Side-chain replacements in a minibinder against a ChrR-like cupin

The target was a ChrR-like cupin domain-containing protein from Pseudomonadota.

Target sequence: MEIVTYADETDVPPVQQVSSEEIPWLPYQLIPNTFFRVLQVDEVNNIVILNFKMPPWTVTPVHGHHCTATAYTLEGEWFYDDLCFRQGDIAYETTVEVHQPITKDKGAVLLTTLMGGKGNDKLLEDHNPDGTKTLLRTRLFKACERITPEAYAELDFNSLTN

Starting binder sequence: QENLDYEKLAIEIAERLKKAKEENPDIKDPNELMAMRNKSLFEVMEEHGHNYVPYDVYLELVKRVEKR

All structures and effects on binding described here came from computational prediction, not laboratory measurement.

When round 1 introduced Lys39Tyr and Tyr52Lys into the starting binder, the first template, the predicted verdict was a large impairment. Binder Lys39 had rested against target Trp57, and binder Tyr52 against target Asp81, but the variant could not be placed reliably. A positive charge near the aspartate may have been a poor substitute for an aromatic ring, although either replacement could have been responsible.

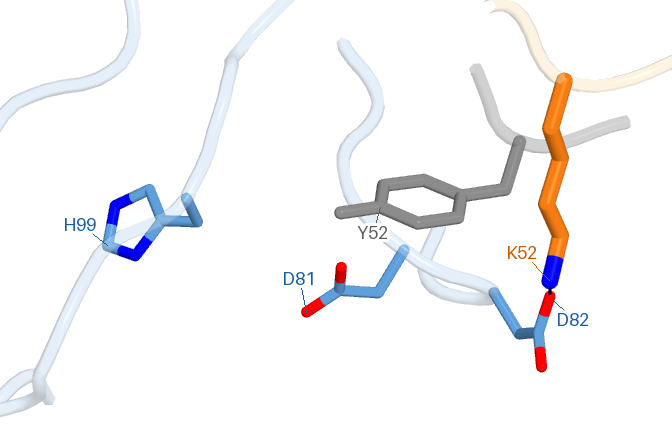
Tyr52Lys is shown with target Asp81, Asp82 and His99, with the old side chain gray, the new one orange and target residues blue. Only one of the repeated predictions is pictured each time, with dashes for its possible hydrogen bonds; the description keeps to bonds found in a majority of the models.

In round 2, Lys39Arg, Phe42Ile and Glu66Asp probably tightened binding, according to the prediction. Arg39 kept a long, positively charged side chain against target Trp57. Phe42 had contacted target Val59 and Ile102, whereas the smaller Ile42 joined the arginine at the tryptophan. Position 66 made no lasting contact in either form. Fuller coverage of the indole ring may explain the gain, and this variant became the template.

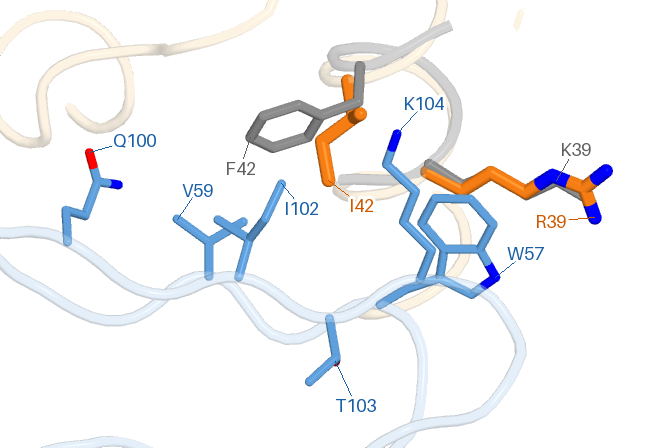
Phe42Ile and Lys39Arg are shown with target residues including Trp57, Val59 and Ile102.

For Asn38Asp and Glu46Gln in round 3, computed affinity was greatly diminished versus the template. Asn38 had hydrogen-bonded to the backbone of target Trp57, and Glu46 had formed a salt bridge with target Lys104. No dependable bound arrangement emerged. Both replacements preserved size, suggesting that altered charge or hydrogen bonding was the cause.

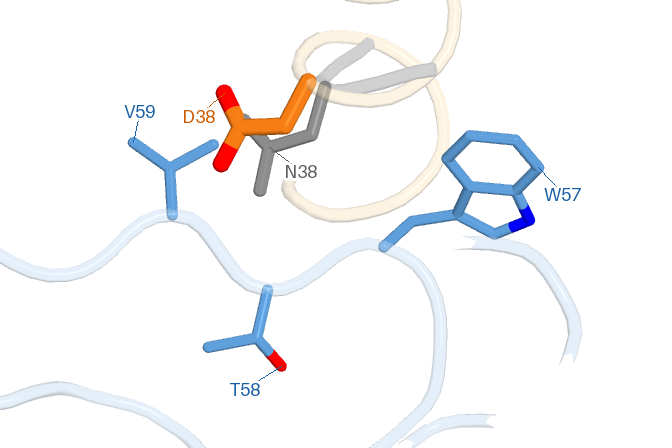
Asn38Asp is shown with target Trp57, Thr58 and Val59.

The call for Asn31Tyr and Met34Phe in round 4 was that predicted binding was sharply down. Tyr31 still touched target Asn33 but lacked the asparagine's hydrogen bond to it, and Phe34 lost the methionine's contact with target Pro32. Rigid rings may have fitted this target loop poorly.

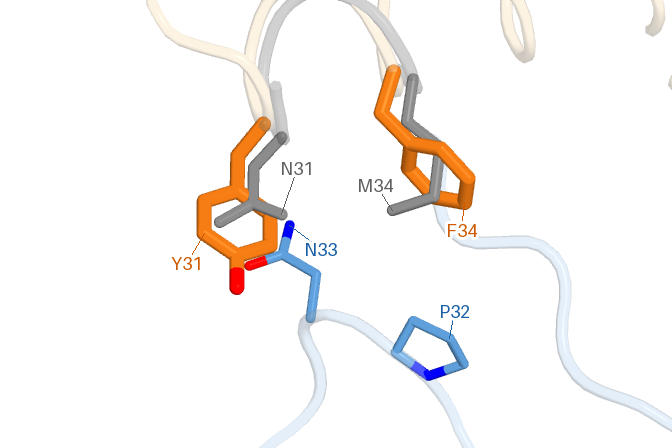
Asn31Tyr and Met34Phe are shown with target Pro32 and Asn33.

With Met34Ile, Ile42Leu and Glu46Gln in round 5, the modelled binder appeared to bind less tightly. Leu42 reached target Ile102 as well as Trp57, but Ile34 lost target Pro32, and neutral Gln46 only grazed target Lys104. Binder Leu59 also left target Pro129. These losses, including the salt bridge, plausibly outweighed the added hydrophobic contact.

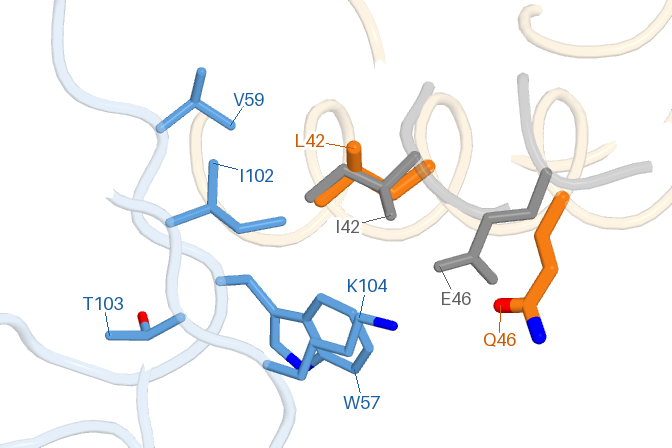
Ile42Leu and Glu46Gln are shown with target residues including Trp57, Ile102 and Lys104.

When round 6 introduced Glu46Asn, Val53Ile and Pro54Lys, the predicted verdict was essentially no change, and the template was kept. Asn46 hydrogen-bonded to target Lys104, perhaps partly compensating for the salt bridge. Ile53 lost the valine's backbone hydrogen bond to target Gln100, which position 54 only brushed before and after.

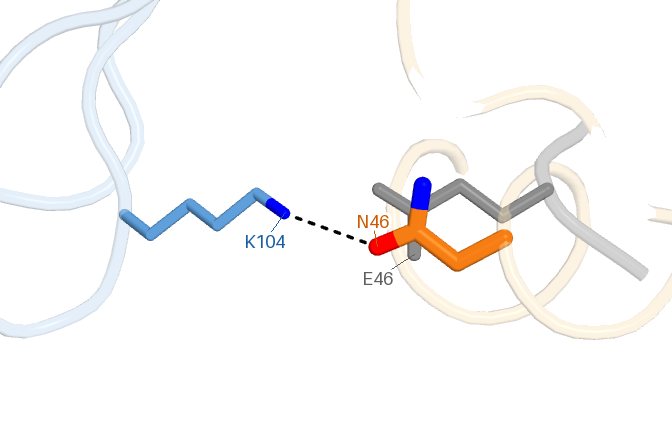
Glu46Asn is shown with target Lys104.

In round 7, Asn38Met and Tyr55Ile probably left binding much weaker, as modelled. Methionine could not reproduce the amide's hydrogen bond to the target backbone, and isoleucine lacked the broad ring that had lain across target Val59, Thr60, Pro61 and Gln100. The resulting complex was too uncertain to assign new contacts.

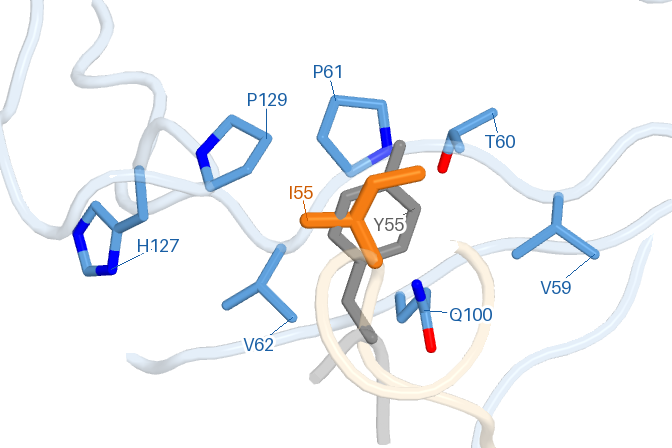
Tyr55Ile is shown with target residues including Val59, Thr60, Pro61 and Gln100.

For Met34Glu and Arg39Gly in round 8, expected affinity fell far below the template's. Glu34 did not maintain the contact with target Pro32, and Gly39, having no side chain, scarcely reached target Trp57. Both replacements likely uncovered nonpolar target surface.

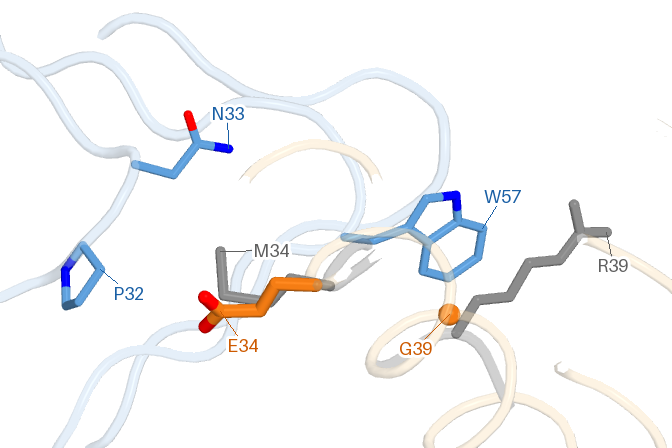
Met34Glu and Arg39Gly are shown with target Pro32, Asn33 and Trp57.

The call for Leu41Ile and Pro54Lys in round 9 was that predicted binding was up. Position 41 had no stable target contact before or after, position 54 still only skimmed target Gln100, and binder Leu59 lost target Pro129. The contacts did not explain the gain. Both replacements entered the template.

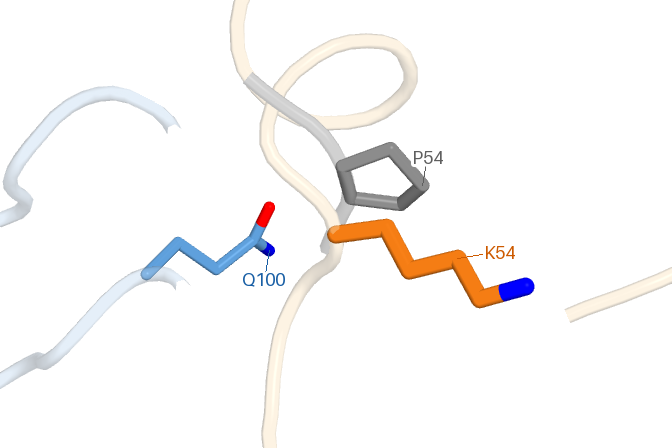
Pro54Lys is shown with target Gln100.

With Glu46Lys, Val53Ser and Lys54Ile in round 10, the binder appeared to hold the target less tightly in the prediction. Lys46 put a positive charge beside target Lys104, presumably turning attraction into repulsion. Ser53 also lost the backbone hydrogen bond to target Gln100, while position 54 remained peripheral.

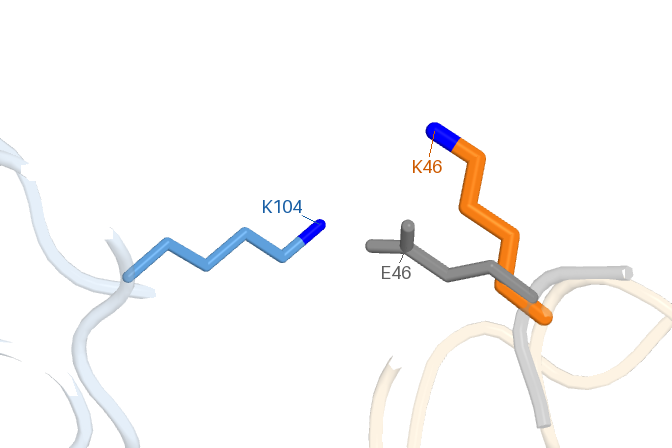
Glu46Lys is shown with target Lys104.

When round 11 introduced Asn51Tyr, Lys54Thr and Tyr55Ile, the computed verdict was impairment. Positions 51 and 54 made only glancing contacts in either form. Ile55 touched target Pro61 and Val62 but gave up Val59, Thr60 and Gln100, including a backbone hydrogen bond to the glutamine. New contacts from binder Ile42 to target Val59 and binder Leu59 to target Pro129 apparently did not compensate.

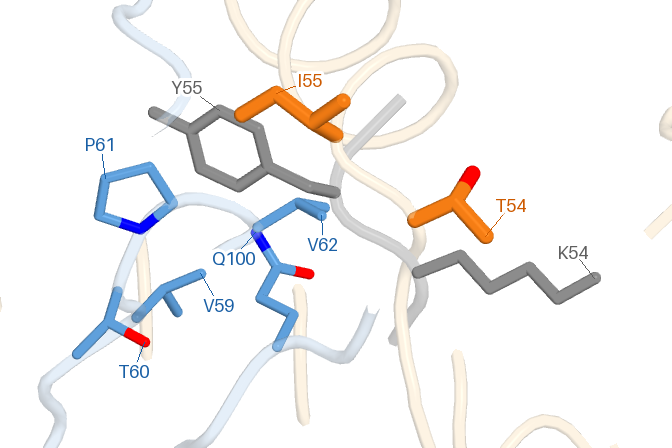
Tyr55Ile and Lys54Thr are shown with target Val59, Thr60, Pro61, Val62 and Gln100.

In round 12, Ile42Met and Asn51Ser probably left modelled binding about as tight as before. Met42 contacted target Trp57 and Ile102, as isoleucine did in this template, suggesting tolerance for different aliphatic shapes. Ser51 gained a backbone hydrogen bond to target Lys104. Neither replacement was carried forward.

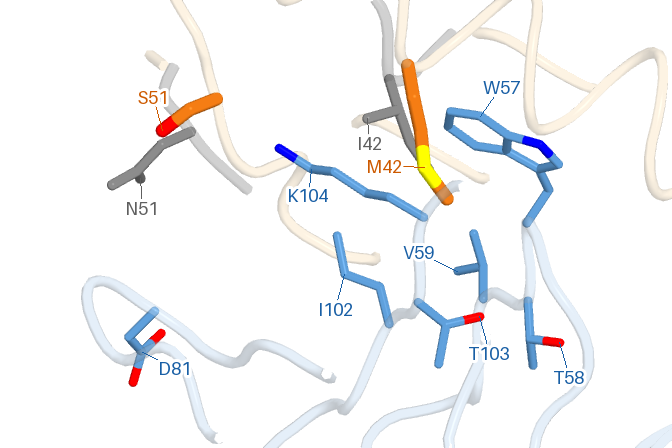
Ile42Met and Asn51Ser are shown with target residues including Trp57, Ile102 and Lys104.

For Ala35Ile, Val53Glu and Tyr55Ala in round 13, predicted affinity was greatly diminished. Ile35 made fuller contact with target Trp57, but Ala55 kept none of the tyrosine's interactions. Glu53 exchanged the hydrogen bond to target Gln100 for contact with target Tyr80 and a bond to the Asp81 backbone, bringing its negative charge near target Asp82. Binder Tyr52 also lost target Asp81. The missing ring and charge repulsion were both plausible causes.

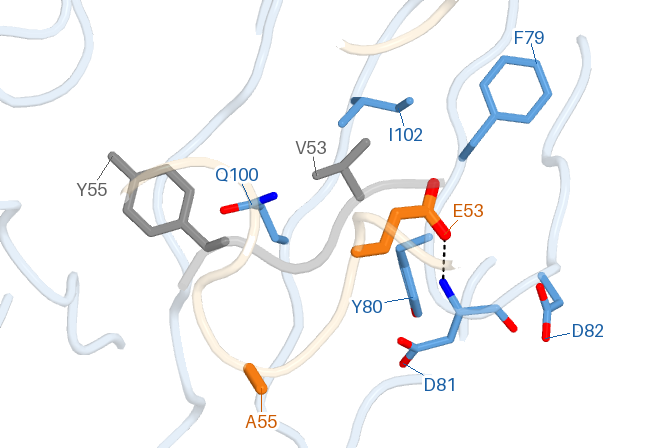
Tyr55Ala and Val53Glu are shown with target residues including Tyr80, Asp81, Asp82 and Gln100, with the old binder overlaid on the new pose.

The call for Glu12Gln and Ile13Val in round 14 was that computed binding was up. Both positions lay in the first helix and made no persistent target contact before or after. Elsewhere, binder Asn51 gained a backbone hydrogen bond to target Lys104, and binder Ile42 lost target Ile102. The effect was presumably indirect, and the variant became the template.

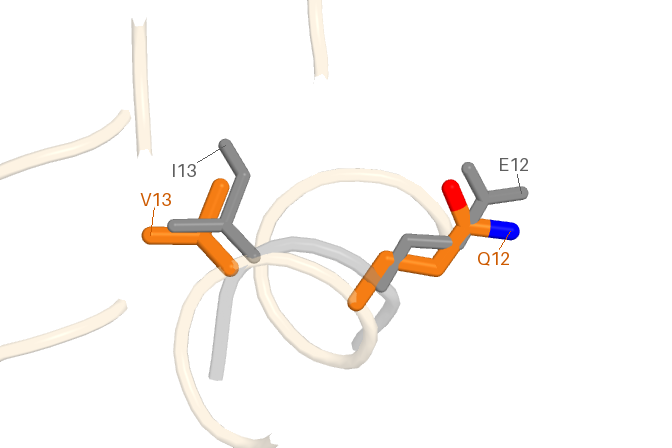
Glu12Gln and Ile13Val are shown, with no target residue near enough to draw.

With Tyr55Met and Tyr58Phe in round 15, the modelled binder appeared to bind far less tightly. Phe58 preserved the contact with target Val59. Met55 retained target Pro61 and Gln100, including the backbone hydrogen bond, but lost Val59, Thr60 and Val62. Binder Tyr52 also left target Phe79 and Tyr80, and binder Asn51 lost its bond to target Lys104. The ring at 55 may have helped seat the neighboring binder loop, though a role for the Tyr58 hydroxyl was not excluded.

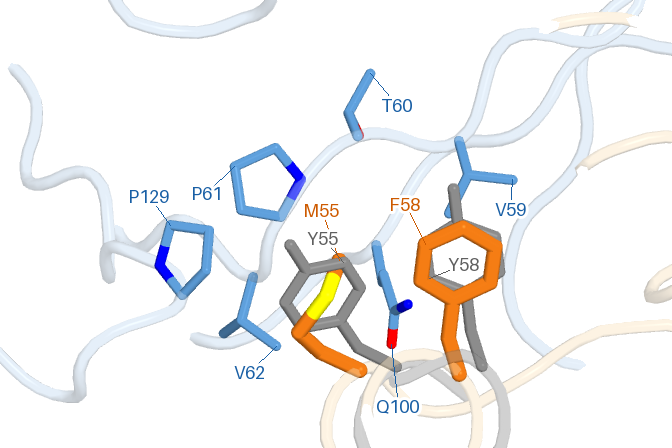
Tyr55Met and Tyr58Phe are shown with target residues including Val59, Pro61 and Gln100.

When round 16 introduced Ser40Ala and Asp66Glu, the predicted verdict was little or no change. Neither position engaged the target consistently in either form, although binder Tyr55 lost contact with target Val62. The template was kept.

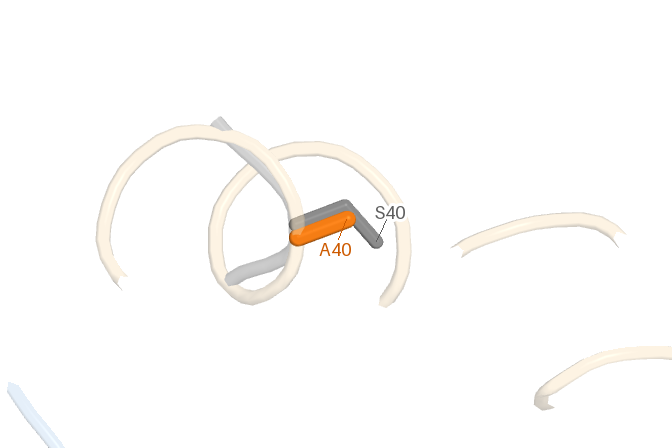
Ser40Ala is shown, with no target residue near enough to draw.

The best design came from round 14 and was predicted to bind far better than the start. It carried Glu12Gln, Ile13Val, Lys39Arg, Leu41Ile, Phe42Ile, Pro54Lys and Glu66Asp.

Final binder sequence: QENLDYEKLAIQVAERLKKAKEENPDIKDPNELMAMRNRSIIEVMEEHGHNYVKYDVYLELVKRVDKR

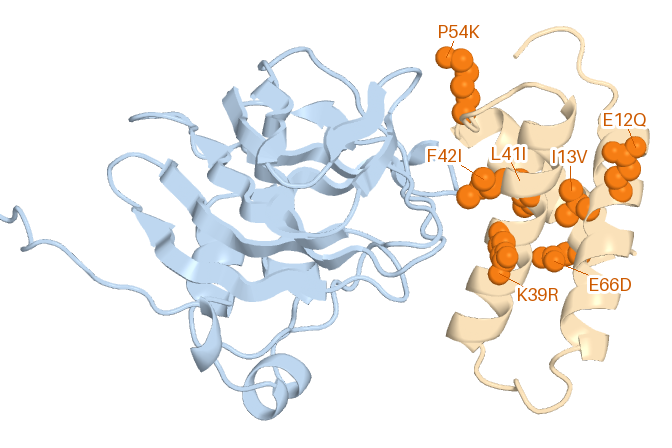
The final complex is shown with the target pale blue, the binder pale orange and side chains differing from the start as orange spheres.

Because replacements were always tested together, preferences at single positions remained inferences. Along the binder's second helix, the predictions favored Asn31 and flexible Met34 against target Asn33 and Pro32, and a neutral amide at 38 bonded to the backbone of target Trp57. They also favored long Arg39 and an aliphatic residue at 42 against that tryptophan, and glutamate at 46 facing target Lys104, with asparagine apparently tolerated. In the following loop and third helix, they favored tyrosines: Tyr52 against target Phe79, Tyr80, Asp81, Gln100 and Ile102, Tyr55 across target Val59 through Val62 and Gln100, and Tyr58 on target Val59. They disfavored variants that removed the rings at 52 or 55, replaced Met34 or Asn38, put glycine or tyrosine at 39, or placed like charges beside target Lys104 or Asp82.